Seventeen swaps would be a count, so here is the plain subject: a minibinder for the flavin reductase RutF

The target is RutF, an NADH-FMN oxidoreductase of the flavin reductase (DIM6/NTAB) family, from Actinophytocola oryzae.

Target sequence: MNAAQLRDFMRSWATGVAVVTALLDGKPVGCTVNAFTSVSLDPPLVLVSLTETSQTLTAIRDNHTFGVNILAENQHHLATHFATTPPAHRFAAVPHELTTGIPTLTDALATLTCSVADTIRVADHVLVFGRPRRHTSPAATTPAILYAGGYRALA

Starting minibinder sequence: NLLDFLDNKDFSPEQKELVQRVGENIKEVKKEKGLDKDPYSDDTIDSIRFAFDMAGFDEDETKEILEHIIDDVKSQ

Every structure and every effect on binding described here is inferred by computation, and none has been measured.

Trial 1 makes three swaps in the starting design, our first parent: I48S, D53R and E59M. In the binder, I48 only grazes the target's A83, D53 forms a salt bridge with the target's R11, and E59 rests against the target's A4. The modelled interaction gets weaker, and the variant has no reliable placement on the target. Charge reversal is the natural suspect, since D53R puts one arginine opposite another, but the other two swaps could share the blame.

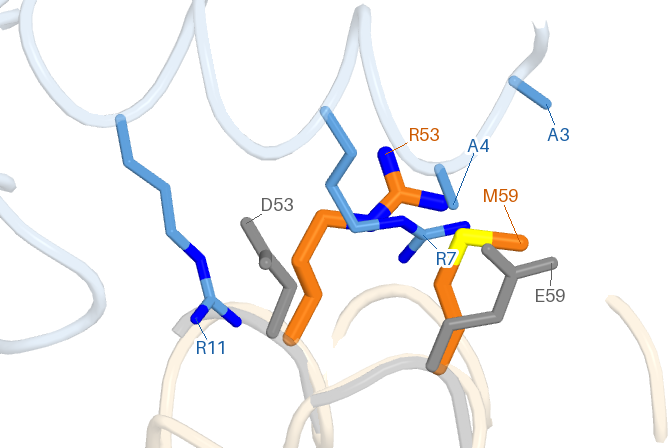
D53R and E59M, laid onto the parent's pose near the target's A3, A4, R7 and R11, with old side chains in gray, new ones in orange and target residues in blue. Here and below, any dashes link polar atoms that lie close in one sampled model; the text counts only contacts that most of the models share.

Trial 2 is a single swap, D43P, near the start of the binder's third helix. The aspartate lightly brushes the target's T51, T53, S54 and Q55. This swap is expected to hurt, and the model can no longer settle on a binding pose. Proline removes both the carboxylate and the backbone NH, so it may suit this polar patch poorly or disturb the start of the helix.

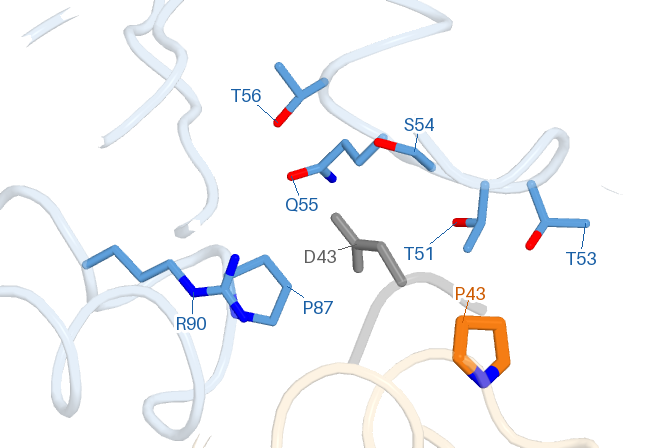
D43P, laid onto the parent's pose beside the target's T51, T53, S54, Q55 and P87.

Trial 3 pairs D43E with F57D. Binder D43 sits at that same polar patch, while F57, in the loop after the third helix, hydrogen bonds through its backbone to the target's R11. Computed binding goes down, and the new contacts are uncertain. Glutamate keeps the charge but may be too long, and replacing an aromatic ring with a charge may reshape the loop. We cannot separate the two effects.

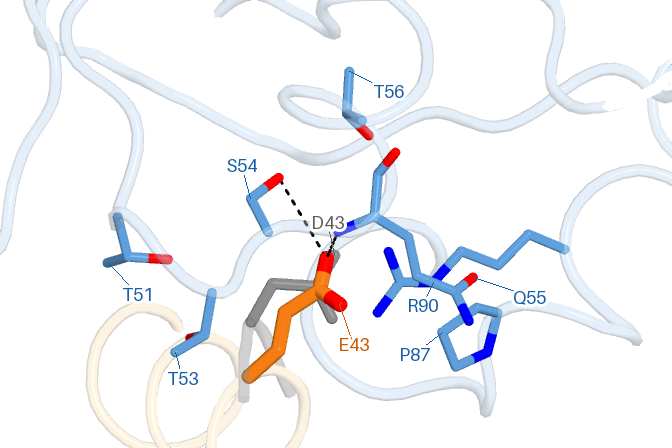
D43E beside the target's T51, T53, S54, Q55 and P87.

Trial 4 tests F50N. The binder's phenylalanine projects from the third helix onto the target's T32, V33, N34 and L146. The swap is predicted to destabilize the complex, which loses its well-defined arrangement. Here one change stands alone, and the likely explanation is that a small polar amide cannot cover the surface that a large hydrophobic ring buries.

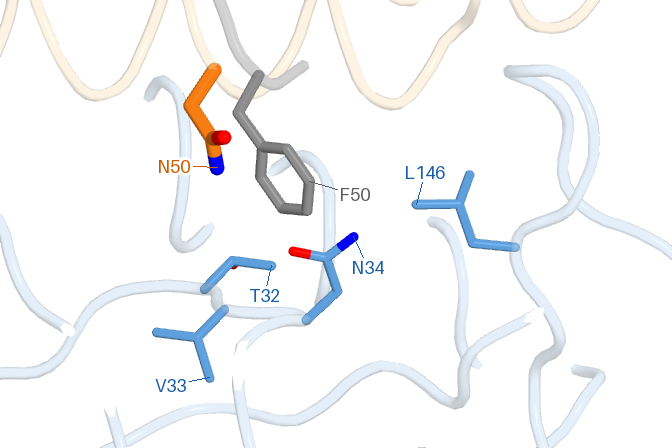
F50N with the target's T32, V33, N34 and L146.

Trial 5 combines D42P, R49H and D53I, all in the third helix. D42 has only a glancing contact with the target's T53, R49 has one with the target's R7, and D53 pairs with the target's R11. The modelled interaction weakens, with no trustworthy pose to inspect. Isoleucine cannot make the salt bridge, which again points to binder position 53, although the proline and histidine may also contribute.

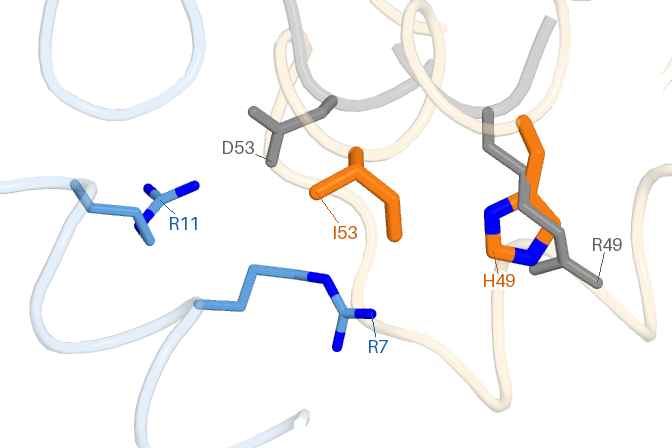
D53I and R49H near the target's R7 and R11.

Trial 6 brings I48V, R49N and F50H. The first two residues lie at the fringes of the target's A83 and R7, respectively, and F50 covers the patch around the target's V33. Together they are expected to hurt, and where the binder would sit becomes unclear. Histidine keeps a ring but is smaller and more polar than phenylalanine. That fits the asparagine result, though this trial does not isolate it.

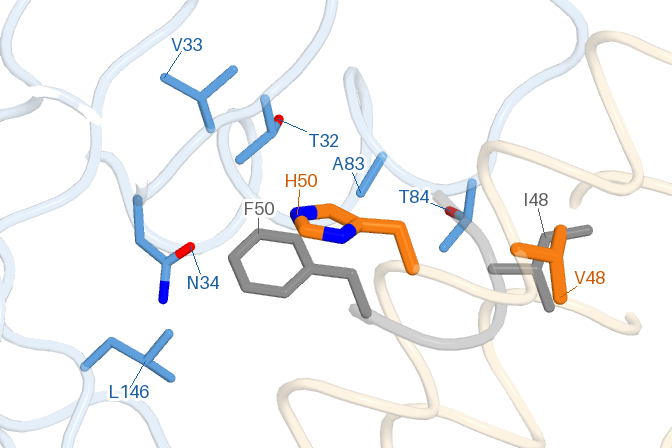
F50H and I48V with the target's T32, V33, N34, A83, T84 and L146.

Trial 7 makes E28M and E59D. E28, in the binder's second helix, has no lasting contact with the target, and E59, in the fourth, lies against the target's A4. Computed binding goes up, and this variant becomes the parent. M28 now packs against the target's P86 and H89, and D59 forms a salt bridge with the target's R7. The binder's M54 also gains a backbone-to-backbone hydrogen bond with the target's G150. A flexible hydrophobic side chain suits those two rings, and the shorter acid seems well placed for the arginine, so either swap or both could account for the gain.

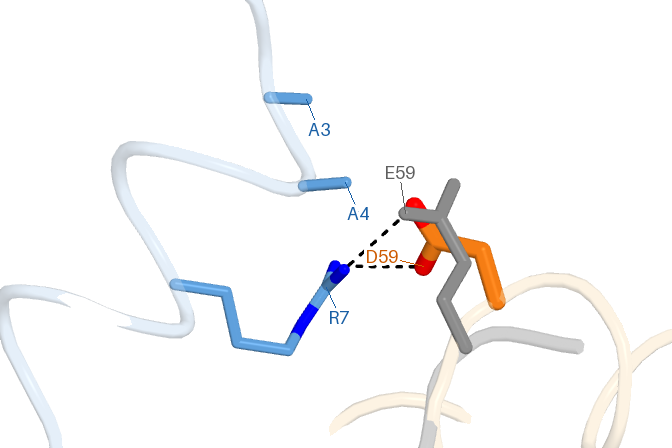
E59D near the target's A3, A4 and R7.

Trial 8 changes only A51V, where the binder's alanine just reaches the target's A83 and T84. The modelled interaction gets weaker, and no dependable pose emerges. Valine is bulkier and branches close to the backbone, so it may crowd a place where the third helix runs near the target. A light contact need not mean there is room to spare.

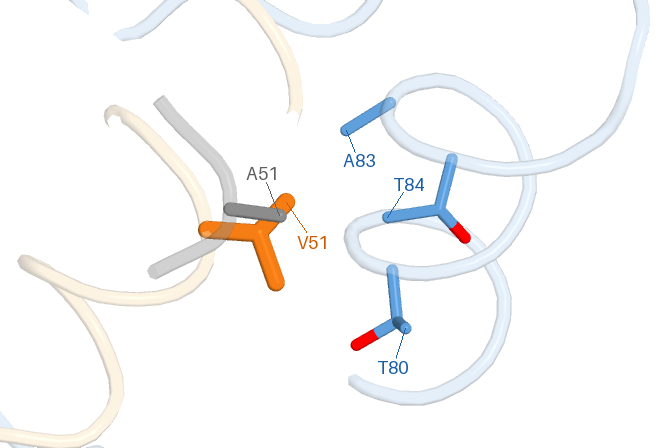
A51V facing the target's T80, A83 and T84.

Trial 9 combines N25Q, D43N and D46S. Binder N25 hydrogen bonds to the backbone of the target's T84 and packs against P86. D43 skims the target's T51, T53, S54, Q55 and P87, and D46 leans on T51. These swaps are predicted to destabilize the complex greatly, leaving its geometry unresolved. Each looks mild, but together they lengthen a hydrogen-bonding side chain and remove two negative charges, and any of those changes could matter.

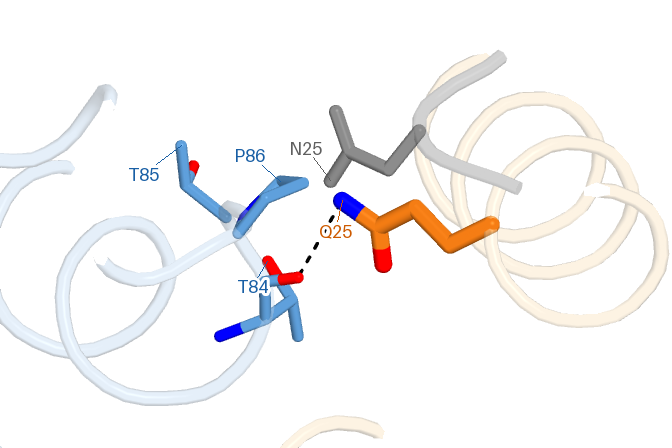
N25Q beside the target's T84, T85 and P86.

Trial 10 introduces R21L, D46F and D59M. In the parent, R21 grazes the target's T80 and T84, D46 rests on the target's T51, and D59 pairs with the target's R7. Computed binding stays about the same, so we keep the parent. L21 remains a marginal contact, F46 packs against the target's T51 and H125, and M59 lies across the target's A3, A4 and R7. The binder's F57 also picks up a backbone hydrogen bond to R7. The new contacts may offset the lost salt bridge, which suggests that position 59 can do without an acid in this setting.

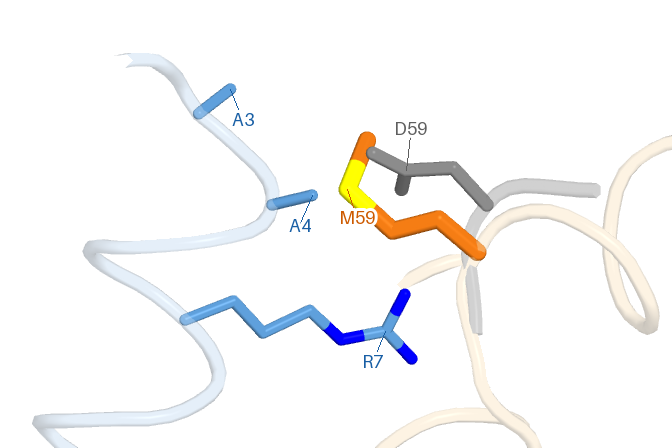
D59M with the target's A3, A4 and R7.

Trial 11 makes D53S and F57L. In the current parent, D53 packs against the target's R7, forms salt bridges with R7 and R11, and has a backbone hydrogen bond to R11. F57 also bonds to R11 through its backbone. The modelled interaction gets much weaker, and the binder finds no convincing position. Serine cannot balance the arginines' charge, and leucine may support the loop differently. Both positions have appeared in earlier losses, but neither has been changed alone.

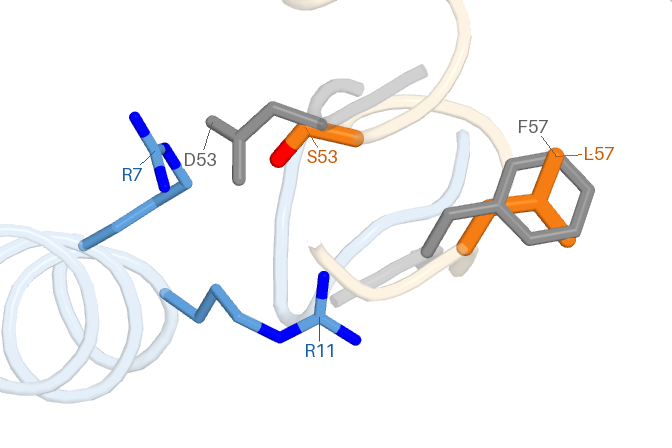
D53S and F57L near the target's R7 and R11.

Trial 12 places L18S and E32Q in the second helix. Binder L18 is at the edge of contact with the target's T80 and T84, and E32 hydrogen bonds to the target's H89. The pair is expected to hurt, and the predicted pose is too uncertain to read. A neutral amide may be a poorer partner for the histidine, or losing the leucine may loosen the binder's own packing.

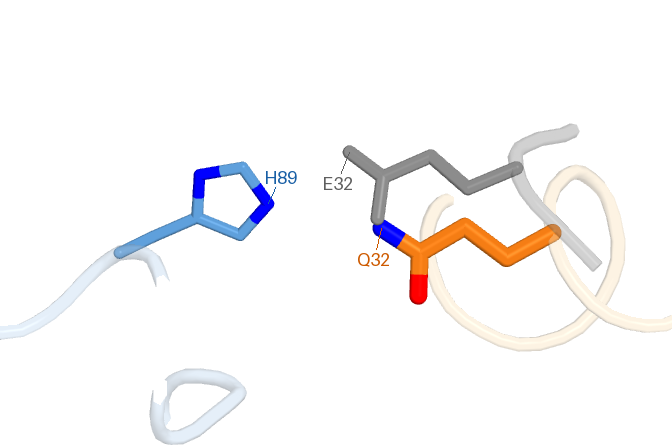
E32Q beside the target's H89.

Trial 13 is S47G alone, at a third-helix serine that packs against the target's A83. The swap is predicted to stabilize the complex, and we carry it forward. G47 makes only faint contact with the target's A83 and T84, so added contacts do not explain the gain. Glycine usually costs helix stability, but here removing the side chain may relieve crowding or avoid burying a hydroxyl.

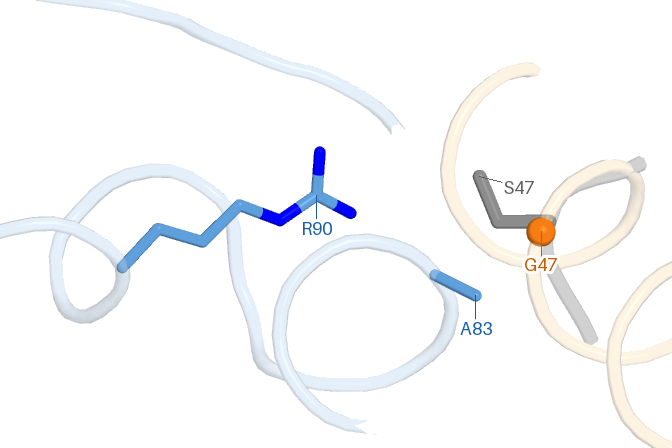
S47G near the target's A83 and R90.

Trial 14 combines R21Y, T44Y and A51G. All three binder residues touch the target only lightly: R21 at T80 and T84, T44 at A83 and P87, and A51 at A83 and T84. The modelled interaction gets stronger, giving us a new parent. Y21 hydrogen bonds to the target's T85, Y44 packs against its P86 and P87, and G51 keeps the same light contact. Nearby, binder D43 now packs on the target's S54 and bonds to the backbone of Q55, and binder M54 reaches the target's T32. In exchange, N25 loses its bond to the target's T84, and D46 leaves T51. Aromatic rings pack well against prolines, and glycine fits the idea that position 51 is cramped, but the credit belongs to the set.

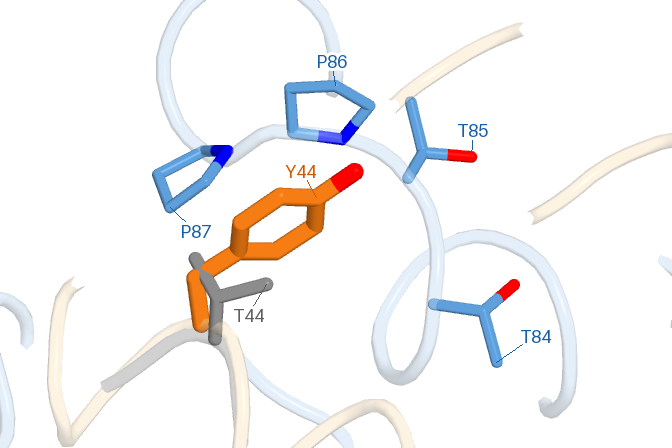
T44Y with the target's T84, T85, P86 and P87.

Trial 15 tries Q20L, at a second-helix position with no persistent target contact. Computed binding is essentially unchanged, and the parent stays. The leucine does not engage the target either, so its hydrophobic surface presumably has nothing there to bury.

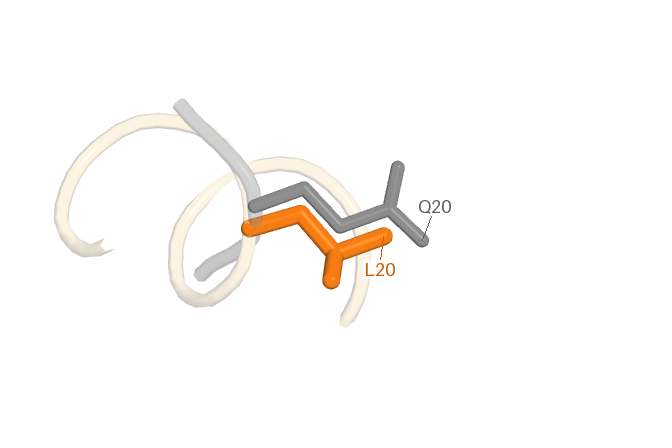
Q20L, with no target residue close enough to be drawn.

Trial 16 makes I26M in the second helix, D38N in the following loop and R49K in the third helix. None of these residues holds a steady contact with the target in the parent. Computed binding goes up sharply, and all three swaps are kept. The new side chains also stay off the target, and the only added contact is binder Y44 packing on the target's T85. The contacts do not explain so large a gain. A subtle change in the binder's own packing or shape is one possibility.

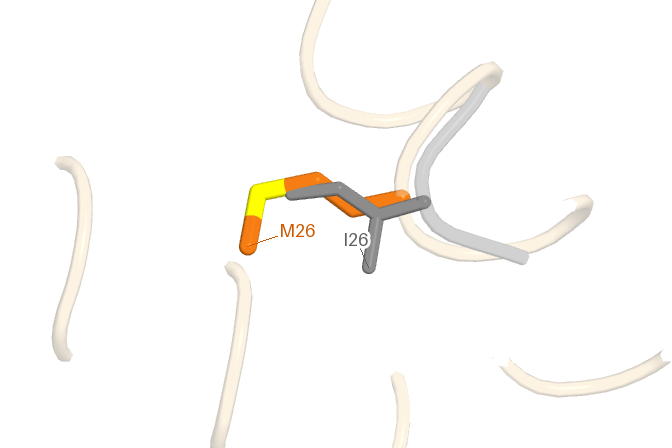
I26M, with no target residue near enough to appear.

Trial 17 combines D42F, F50Y and D53E. Binder D42 packs against the target's T53, and F50 against T32, V33 and N34. D53 has its salt bridges to the target's R7 and R11 and its backbone bond to R11. The swaps are predicted to destabilize the complex, so the parent stands. F42 still rests on T53. Y50 keeps T32 and hydrogen bonds to the side chain and backbone of N34, but gives up its packing on V33 and N34. E53 retains only the salt bridge to R7. The backbone bonds from binder M54 to the target's G150 and from binder F57 to R11 also disappear. An extra hydroxyl and a longer acid may shift the helix enough to cost more than the new hydrogen bonds return.

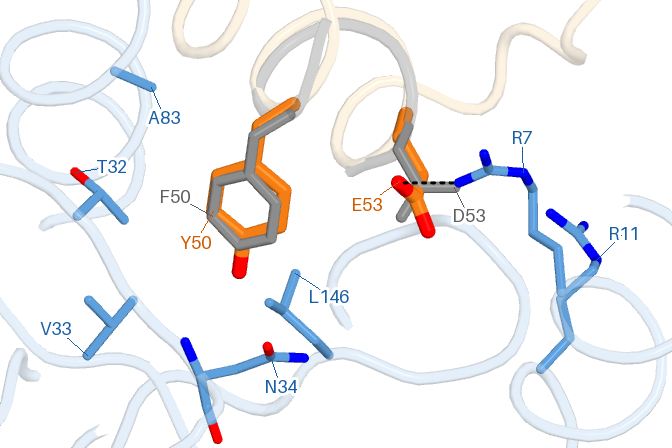
F50Y and D53E with the target's R7, R11, T32, V33, N34, A83 and L146.

The best design overall is the one from trial 16, carrying R21Y, I26M, E28M, D38N, T44Y, S47G, R49K, A51G and E59D. Its modelled interaction is much stronger than that of the starting design, and its interface is predicted with confidence.

Final sequence: NLLDFLDNKDFSPEQKELVQYVGENMKMVKKEKGLDKNPYSDDYIDGIKFGFDMAGFDDDETKEILEHIIDDVKSQ

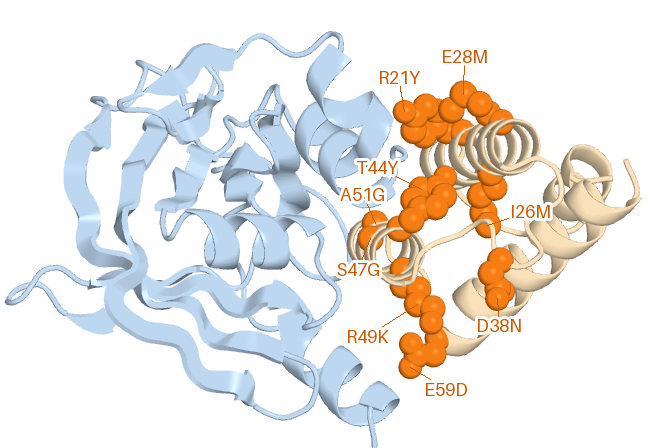
The whole final complex, with the target in pale blue, the binder in pale orange and side chains that differ from the start as orange spheres.

So what does this target want? The predictions favor a third helix with phenylalanine at binder position 50, lying on the target's T32, V33 and N34, and M54 beside it on T32 and L146. They favor a short acid at position 53 for the target's R7 and R11. Aspartate at 59 also pairs with R7, although methionine was tolerated there alongside other swaps. The backbones of binder M54, G56 and F57 bond to the target's G150, G149 and R11, respectively, so that turn is worth preserving.

Facing the target's A83 and T84, the predictions favor very small residues, with glycine at 47 and, less certainly, at 51. Around the target's T84 to H89, the best design packs V22, N25, M28, V29 and Y44, and makes hydrogen bonds through Y21 and E32. Aspartates at binder positions 42, 43 and 46 meet the polar stretch from the target's T53 to Q55.

The clearest things to avoid, each predicted to hurt on its own, are proline at 43, a small polar residue at 50 and valine at 51. Every variant that replaced D53 or F57 also lost computed binding, though always in company with other swaps. Positions away from the interface deserve attention too, since M26, N38 and K49 together bring a large predicted gain without steadily touching the target.